The binder covered a sheet of strands on its target, a nuclear transport factor 2 family protein, where a largely hydrophobic surface was bordered by loops and charged side chains.

Target: MTDHRALAQWIAGYRRAWESNAPADILALFTEEAEYRTEPYSDPWTGHTEILAEWLSAADEPGETSFEWTTLVRDDQVAVVEATTVYALGPRYRNLWVIRLAPDGRASAFTEWWMEEPGEA

Starting 68-residue minibinder: MTKAELYKELKKRLEEATTEEEAQEVVDILRGVVQEHLDKNGKFDDESANLIAVAAYFDIQFEWFLKR

The predicted pose of the binder on its target:
Amino acid sequence: MTDHRALAQWIAGYRRAWESNAPADILALFTEEAEYRTEPYSDPWTGHTEILAEWLSAADEPGETSFEWTTLVRDDQVAVVEATTVYALGPRYRNLWVIRLAPDGRASAFTEWWMEEPGEA
Amino acid sequence: MTKAELYKELKKRLEEATTEEEAQEVVDILRGVVQEHLDKNGKFDDESANLIAVAAYFDIQFEWFLKR
């Protein structure tokens, strides 16, 4: 069973890395051969060197946000998570994550896709 | 058709949908795919997680379709 504390700790670490963009914070999240996908079925970034490079190239300065998440489903190794990120000045995003946790608490596979909630039509 | 190909096709269909019925068909197709995988597999696996996440993606997109 994926430990509830391990998942929550991983997500907290993810938020820290997202806010800091510090290489040490980013690499603490992933096993050395981890796969990071930006949507299901895409070709992954594989390993620390690729993940760090791609993360930093895509990093933004999010400003003030609020953040909530829930687990949609999980088993002993993998969790599906839905999250909502709200920027103080406007956009709301829904996120879907698939996270496979290794026994040491780092992710060996991670898929994240961001969906910006549309404004009024 | 692979799951990857199906996912891409269903994204396109939903983006192009102009009626609730067209959008609902996309959601229904994916629901059937998820159920078929779960029935065949008997246990939760990585593909189950991917399909459930994709289904949640389309549920969100459908929710937003209904608001426009």

All structures and binding effects here were model predictions, and experiments might show otherwise.

The binder's third helix lay across target Val73, Leu96, Trp113 and Met115, with salt bridges to Arg94, Arg100 and Glu117. Its first helix met the target loop bearing Glu39 and Tyr41. This design served as the current lead until a variant bettered it.

The Ala53Val and Arg68Ile variant, modelled with the target, was seemingly no different as a binder. In the third helix, Val53 exchanged alanine's contact with target Trp113 for Pro40, Val80, Leu96 and Val98, while the terminal Ile68 reached target Pro118. The added packing brought no evident benefit, and neither mutation was kept.

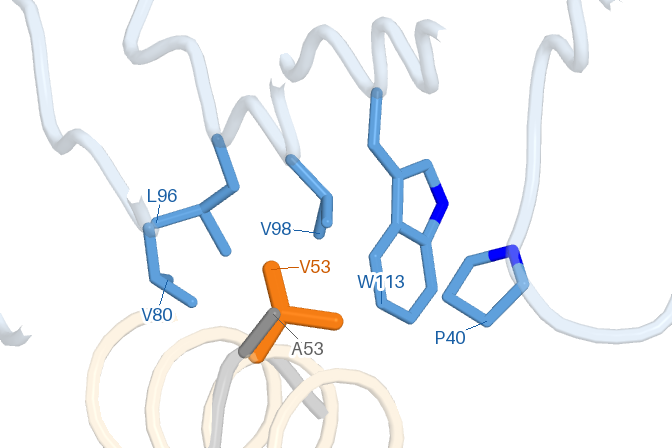
Ala53Val is shown with the old side chain gray, the new one orange, and target Pro40, Val80, Leu96, Val98 and Trp113 blue. Only one of the repeated predictions is pictured each time, with dashes for its possible hydrogen bonds; the text counts only contacts that most of the models share.

Swapped into the current lead, Ala53Glu and Glu63Tyr impaired predicted binding. Glu53 placed a carboxylate against target Pro40, Leu96, Val98 and Trp113, and Tyr63 gave up a salt bridge to target Arg94. Either burying a charge or losing the ion pair could have been responsible.

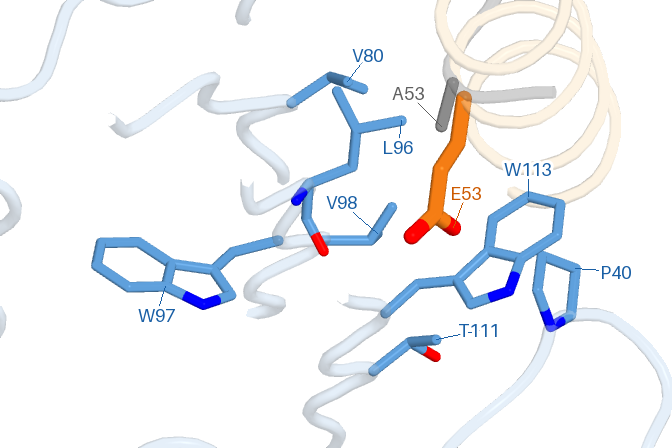
Ala53Glu is shown among target Pro40, Leu96, Val98 and Trp113.

Ile60Val with Arg68Gln was predicted to leave the binder about as able to bind. The shorter Val60 retained target Arg94 and Met115 but lost Leu96, and Gln68 only grazed target Pro118. The trimming appeared tolerable, but the lead stayed unchanged.

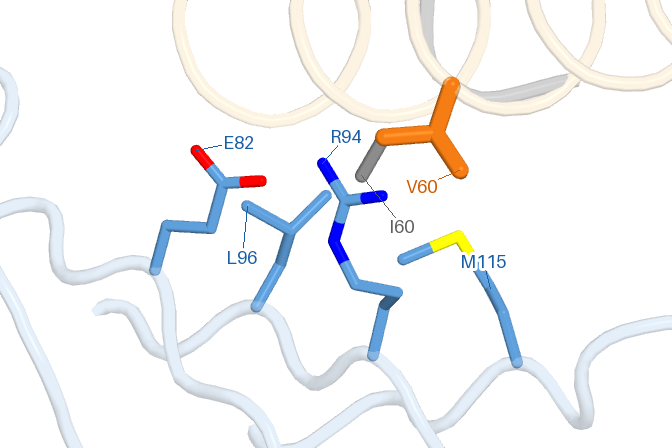
Ile60Val is shown beside target Glu82, Arg94, Leu96 and Met115.

Introduced into the current lead, Asn50Asp and Ala53Leu produced no net change in computed binding. Leu53 spread across the target sheet from Val80 to Trp113, and Asp50 settled against target Tyr41. Binder Glu47, however, lost its hydrogen bond to that tyrosine, perhaps offsetting the gains. The pair was set aside.

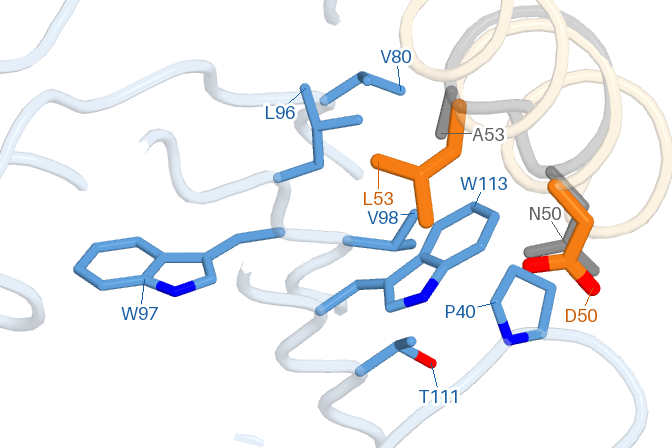
Ala53Leu and Asn50Asp appear with target Pro40, Val80, Leu96, Val98 and Trp113.

The predicted outcome of Asn50Met and Trp64Phe was a gain in binding. Where asparagine had only brushed the surface, Met50 lay against target Pro40, Tyr41, Val98 and Thr111. Phe64 kept the tryptophan's target partners, Arg94 and Met115 through Pro118. The contacts suggested that flexible, nonpolar methionine filled a gap, although its effect was not isolated. This variant became the current lead.

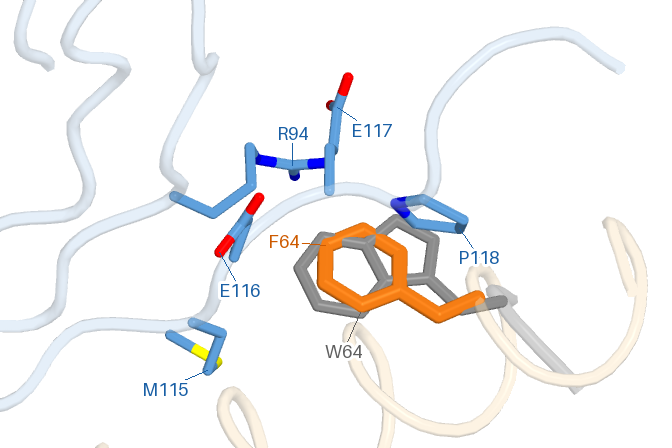
Trp64Phe is shown against target Arg94 and Met115 through Pro118.

As a result of Ala49Asn and Leu51Arg, predicted affinity fell sharply. In the third helix, Ala49 had rested on target Val78, and Leu51 had skimmed target Tyr41. The variant could not be placed reliably on the target, so no new contacts could explain the loss.

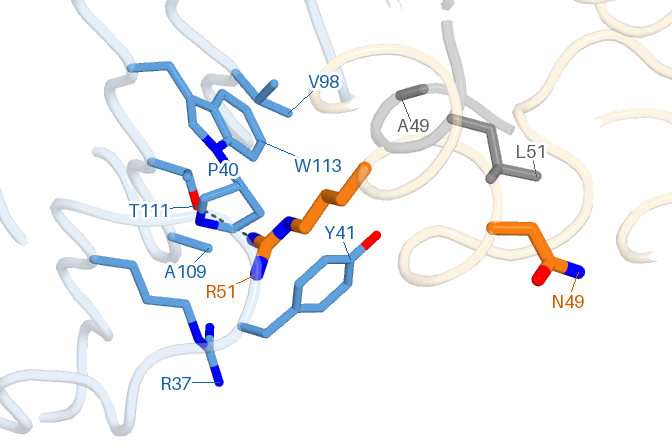
Leu51Arg and Ala49Asn appear with target Pro40, Tyr41, Val98 and Trp113.

The modelled Met50Asp, Phe64Asn and Lys67Ala variant was seemingly a weaker binder. Asp50 surrendered most of methionine's packing, Asn64 retained only target Pro118, and Ala67 scarcely reached that proline. Shorter side chains probably left too much of the surface uncovered.

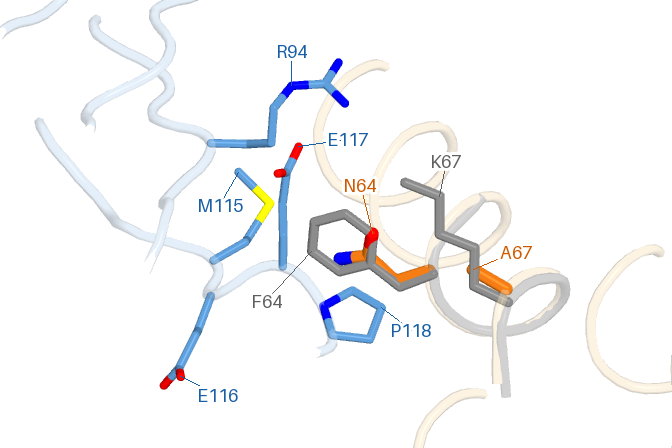
Phe64Asn and Lys67Ala are shown near target Arg94 and Met115 through Pro118.

Placed in the current lead, Tyr7Phe and Lys67His weakened computed binding. In the first helix, Phe7 still lay against target Glu39, Pro40 and Tyr41, but lacked the hydroxyl that had bonded to Glu39. His67 lost touch with target Pro118. Either loss may have mattered.

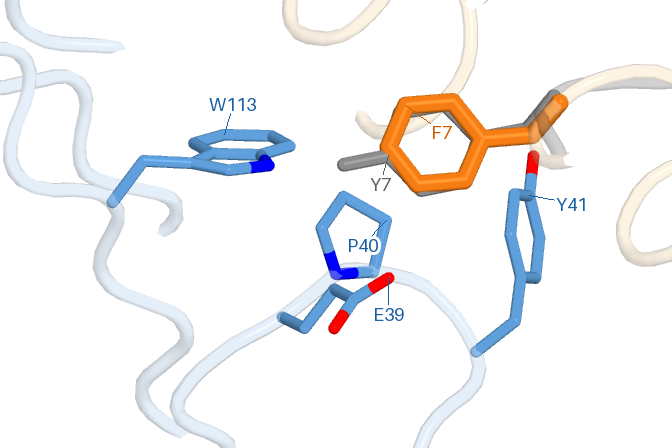
Tyr7Phe is shown with target Glu39, Pro40, Tyr41 and Trp113.

Leu30Met with Phe44Leu was predicted to leave the binder better able to bind. Position 30, in the second helix, made no lasting target contact before or after. In the binder's loop, Leu44 met target Val73, Arg74, Asp75 and Val78, just as phenylalanine had. The contacts did not explain the gain, but both mutations were carried forward.

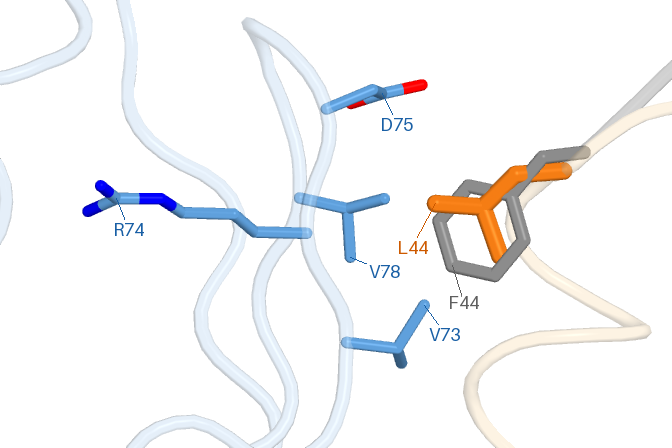
Phe44Leu is shown beside target Val73, Arg74, Asp75 and Val78.

Introduced together, Ala4Val, Ile60Gly and Phe64Ser produced a large loss in predicted binding. Val4 preserved contact with target Tyr41. Gly60, however, gave up nearly all of isoleucine's packing on target Glu82, Arg94, Leu96 and Met115, and Ser64 merely grazed target Pro118. Stripping bulky side chains from successive helical turns was the likely cause.

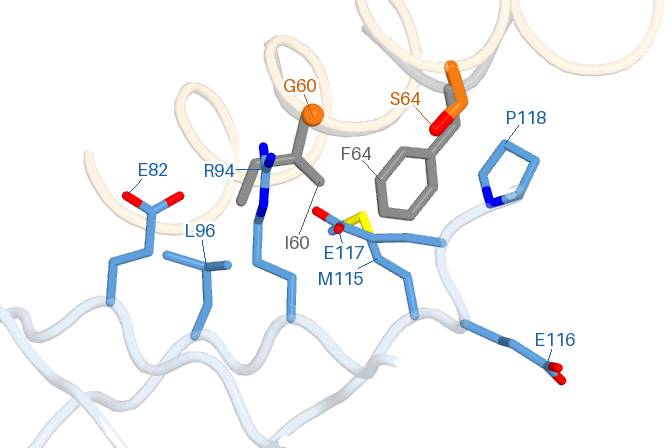
Phe64Ser and Ile60Gly appear with target Arg94, Leu96, Met115 and Pro118.

The computed outcome of Tyr7Ser, Leu44Phe and Ile52Leu was a severe loss of binding. Ser7 kept target Tyr41 but lost Glu39, Pro40 and the hydrogen bond that tyrosine made to target Trp113 in this lead. Phe44 traded packing on target Arg74 and Val78 for a backbone hydrogen bond to Asp75, while Leu52 stayed on target Val73. The missing tyrosine was a plausible, unproven cause.

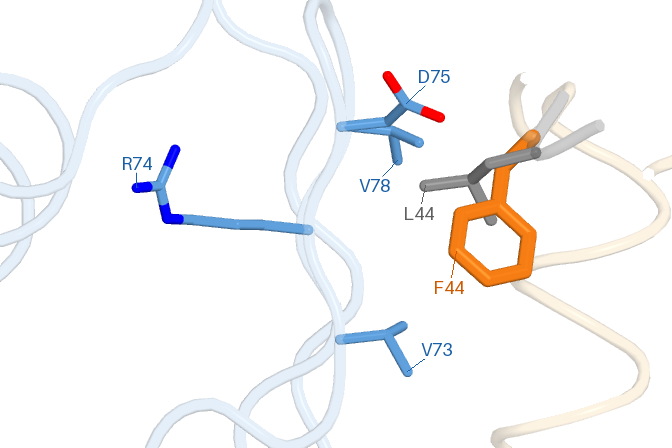
Leu44Phe is shown with target Val73, Arg74, Asp75 and Val78.

As a result of Lys3Arg and Ala53Met, expected affinity decreased. Arg3 remained on target Tyr41, while Met53 left target Val80 and added Leu96, Trp97, Val98 and Thr111. Binder Met50 lost target Val98, and binder Tyr7 lost its hydrogen bond to target Trp113, suggesting that the long newcomer disturbed its neighbours.

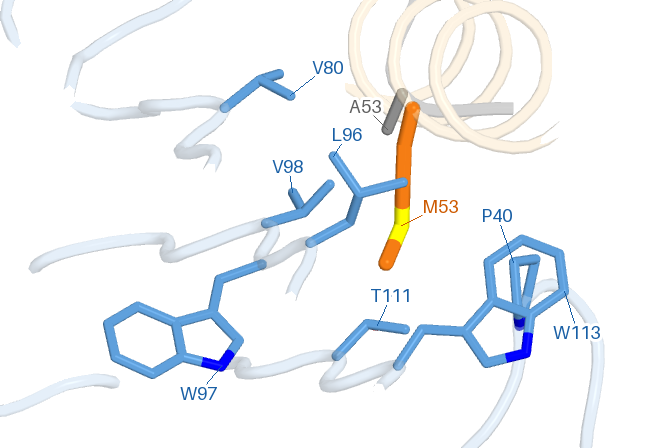
Ala53Met is shown among target Val80, Leu96, Val98 and Trp113.

Modelled in the complex, the Leu44Ile and Phe64Val variant seemed a weaker binder. Ile44 held target Val73 and Asp75 but not Arg74 or Val78, and Val64 reached only target Pro118. Both side chains branch close to the backbone and probably lacked their predecessors' reach.

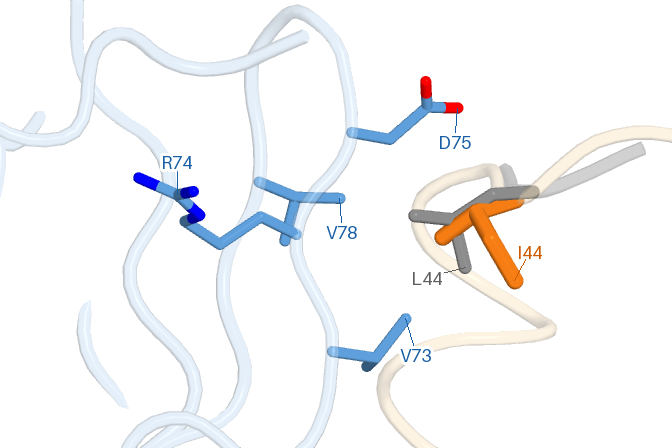
Leu44Ile appears beside target Val73, Arg74, Asp75 and Val78.

Swapped into the current lead, Lys3Tyr, Leu44Phe and Tyr57Gly boosted predicted binding. Tyr3 lay on target Tyr41 as lysine had, and Phe44 kept leucine's partners. Gly57 largely relinquished target Trp113 and Met115, but binder Phe58 now packed against Trp113. Removing one ring may have made room for another, although no mutation could be credited alone. All three entered the current lead.

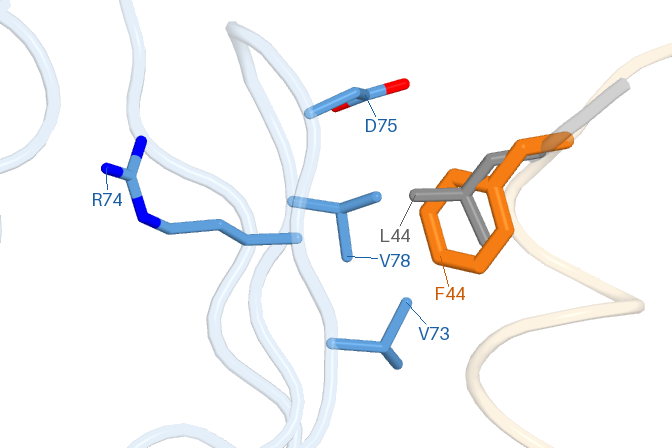
Leu44Phe is shown against target Val73, Arg74, Asp75 and Val78.

Met50Leu with Gln61Asp was predicted to leave the binder far less able to bind. Leu50 lost methionine's hold on target Pro40, Tyr41 and Val98, and Asp61 left target Met115 for a glancing contact with Asp75. The whole binder shifted, and its Lys11 no longer paired with target Glu39. Either the branched leucine or the new charge might have unsettled the third helix.

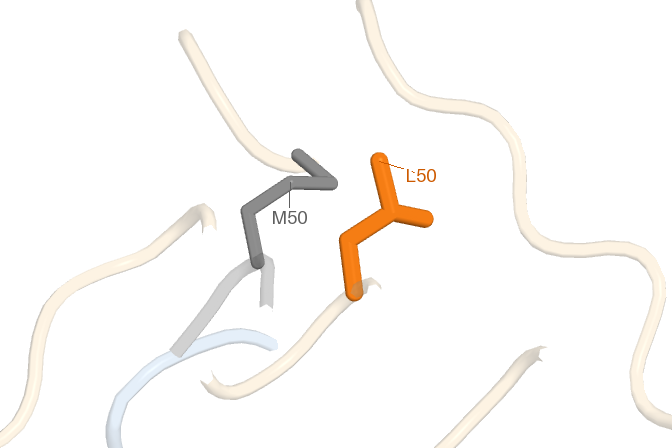
Met50Leu is shown with the old binder laid onto the new pose and no target residue close enough to draw.

Introduced into the current lead, Ala4Val and Ala49Asn produced a loss in modelled binding. Val4 stayed on target Tyr41, but binder Tyr3 lost that contact. Asn49 kept target Val78, added Val80 and hydrogen-bonded to Asp75, while binder Phe44 lost target Arg74 and Val78. The larger side chains apparently displaced useful neighbours.

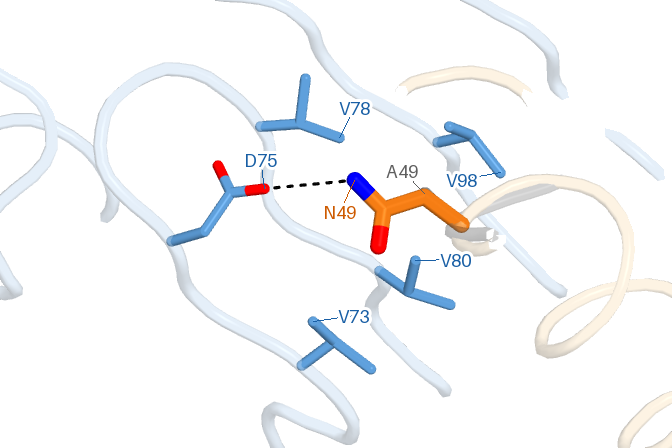
Ala49Asn is shown near target Val73, Asp75, Val78 and Val80.

The best design overall carried Lys3Tyr, Leu30Met, Asn50Met, Tyr57Gly and Trp64Phe, with phenylalanine restored at position 44. It was predicted to bind far better than the starting design, through a confidently modelled interface.

Final design: MTYAELYKELKKRLEEATTEEEAQEVVDIMRGVVQEHLDKNGKFDDESAMLIAVAAGFDIQFEFFLKR

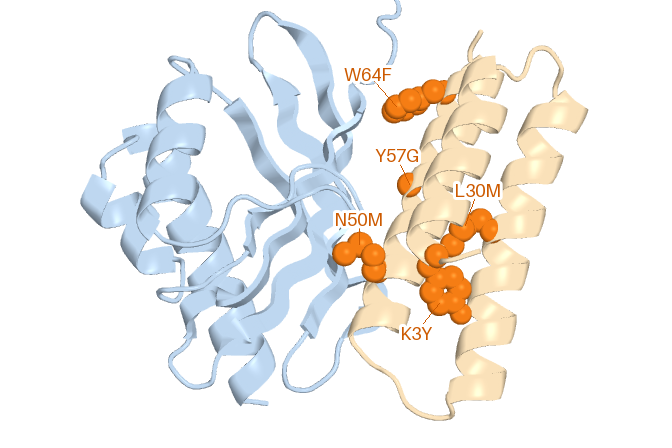
The final complex is shown with the target pale blue, the binder pale orange and side chains differing from the start as orange spheres.

Because mutations always came in combination, each positional preference remained an inference. The predictions favored a nonpolar face on the binder's third helix: methionine at 50 against target Pro40, Tyr41 and Val98, isoleucine or valine at 60 by target Arg94 and Met115, and an aromatic ring at 64 along target Met115 to Pro118. Glycine at 57 was accommodated when binder Phe58 covered target Trp113. Elsewhere they favored tyrosine at 7, for both packing and hydrogen bonding, and leucine or phenylalanine at 44 over target Val73 and Val78. Around this core, binder Lys11, Asp46, Glu63 and Lys67 paired with target Glu39, Arg100, Arg94 and Glu117, respectively.

The predictions disfavored variants with small side chains at binder positions 7 or 64, glycine at 60, asparagine at 49, or aspartate or leucine in place of Met50. Alanine sufficed at 53, where larger residues added contacts but never accompanied a gain in predicted binding.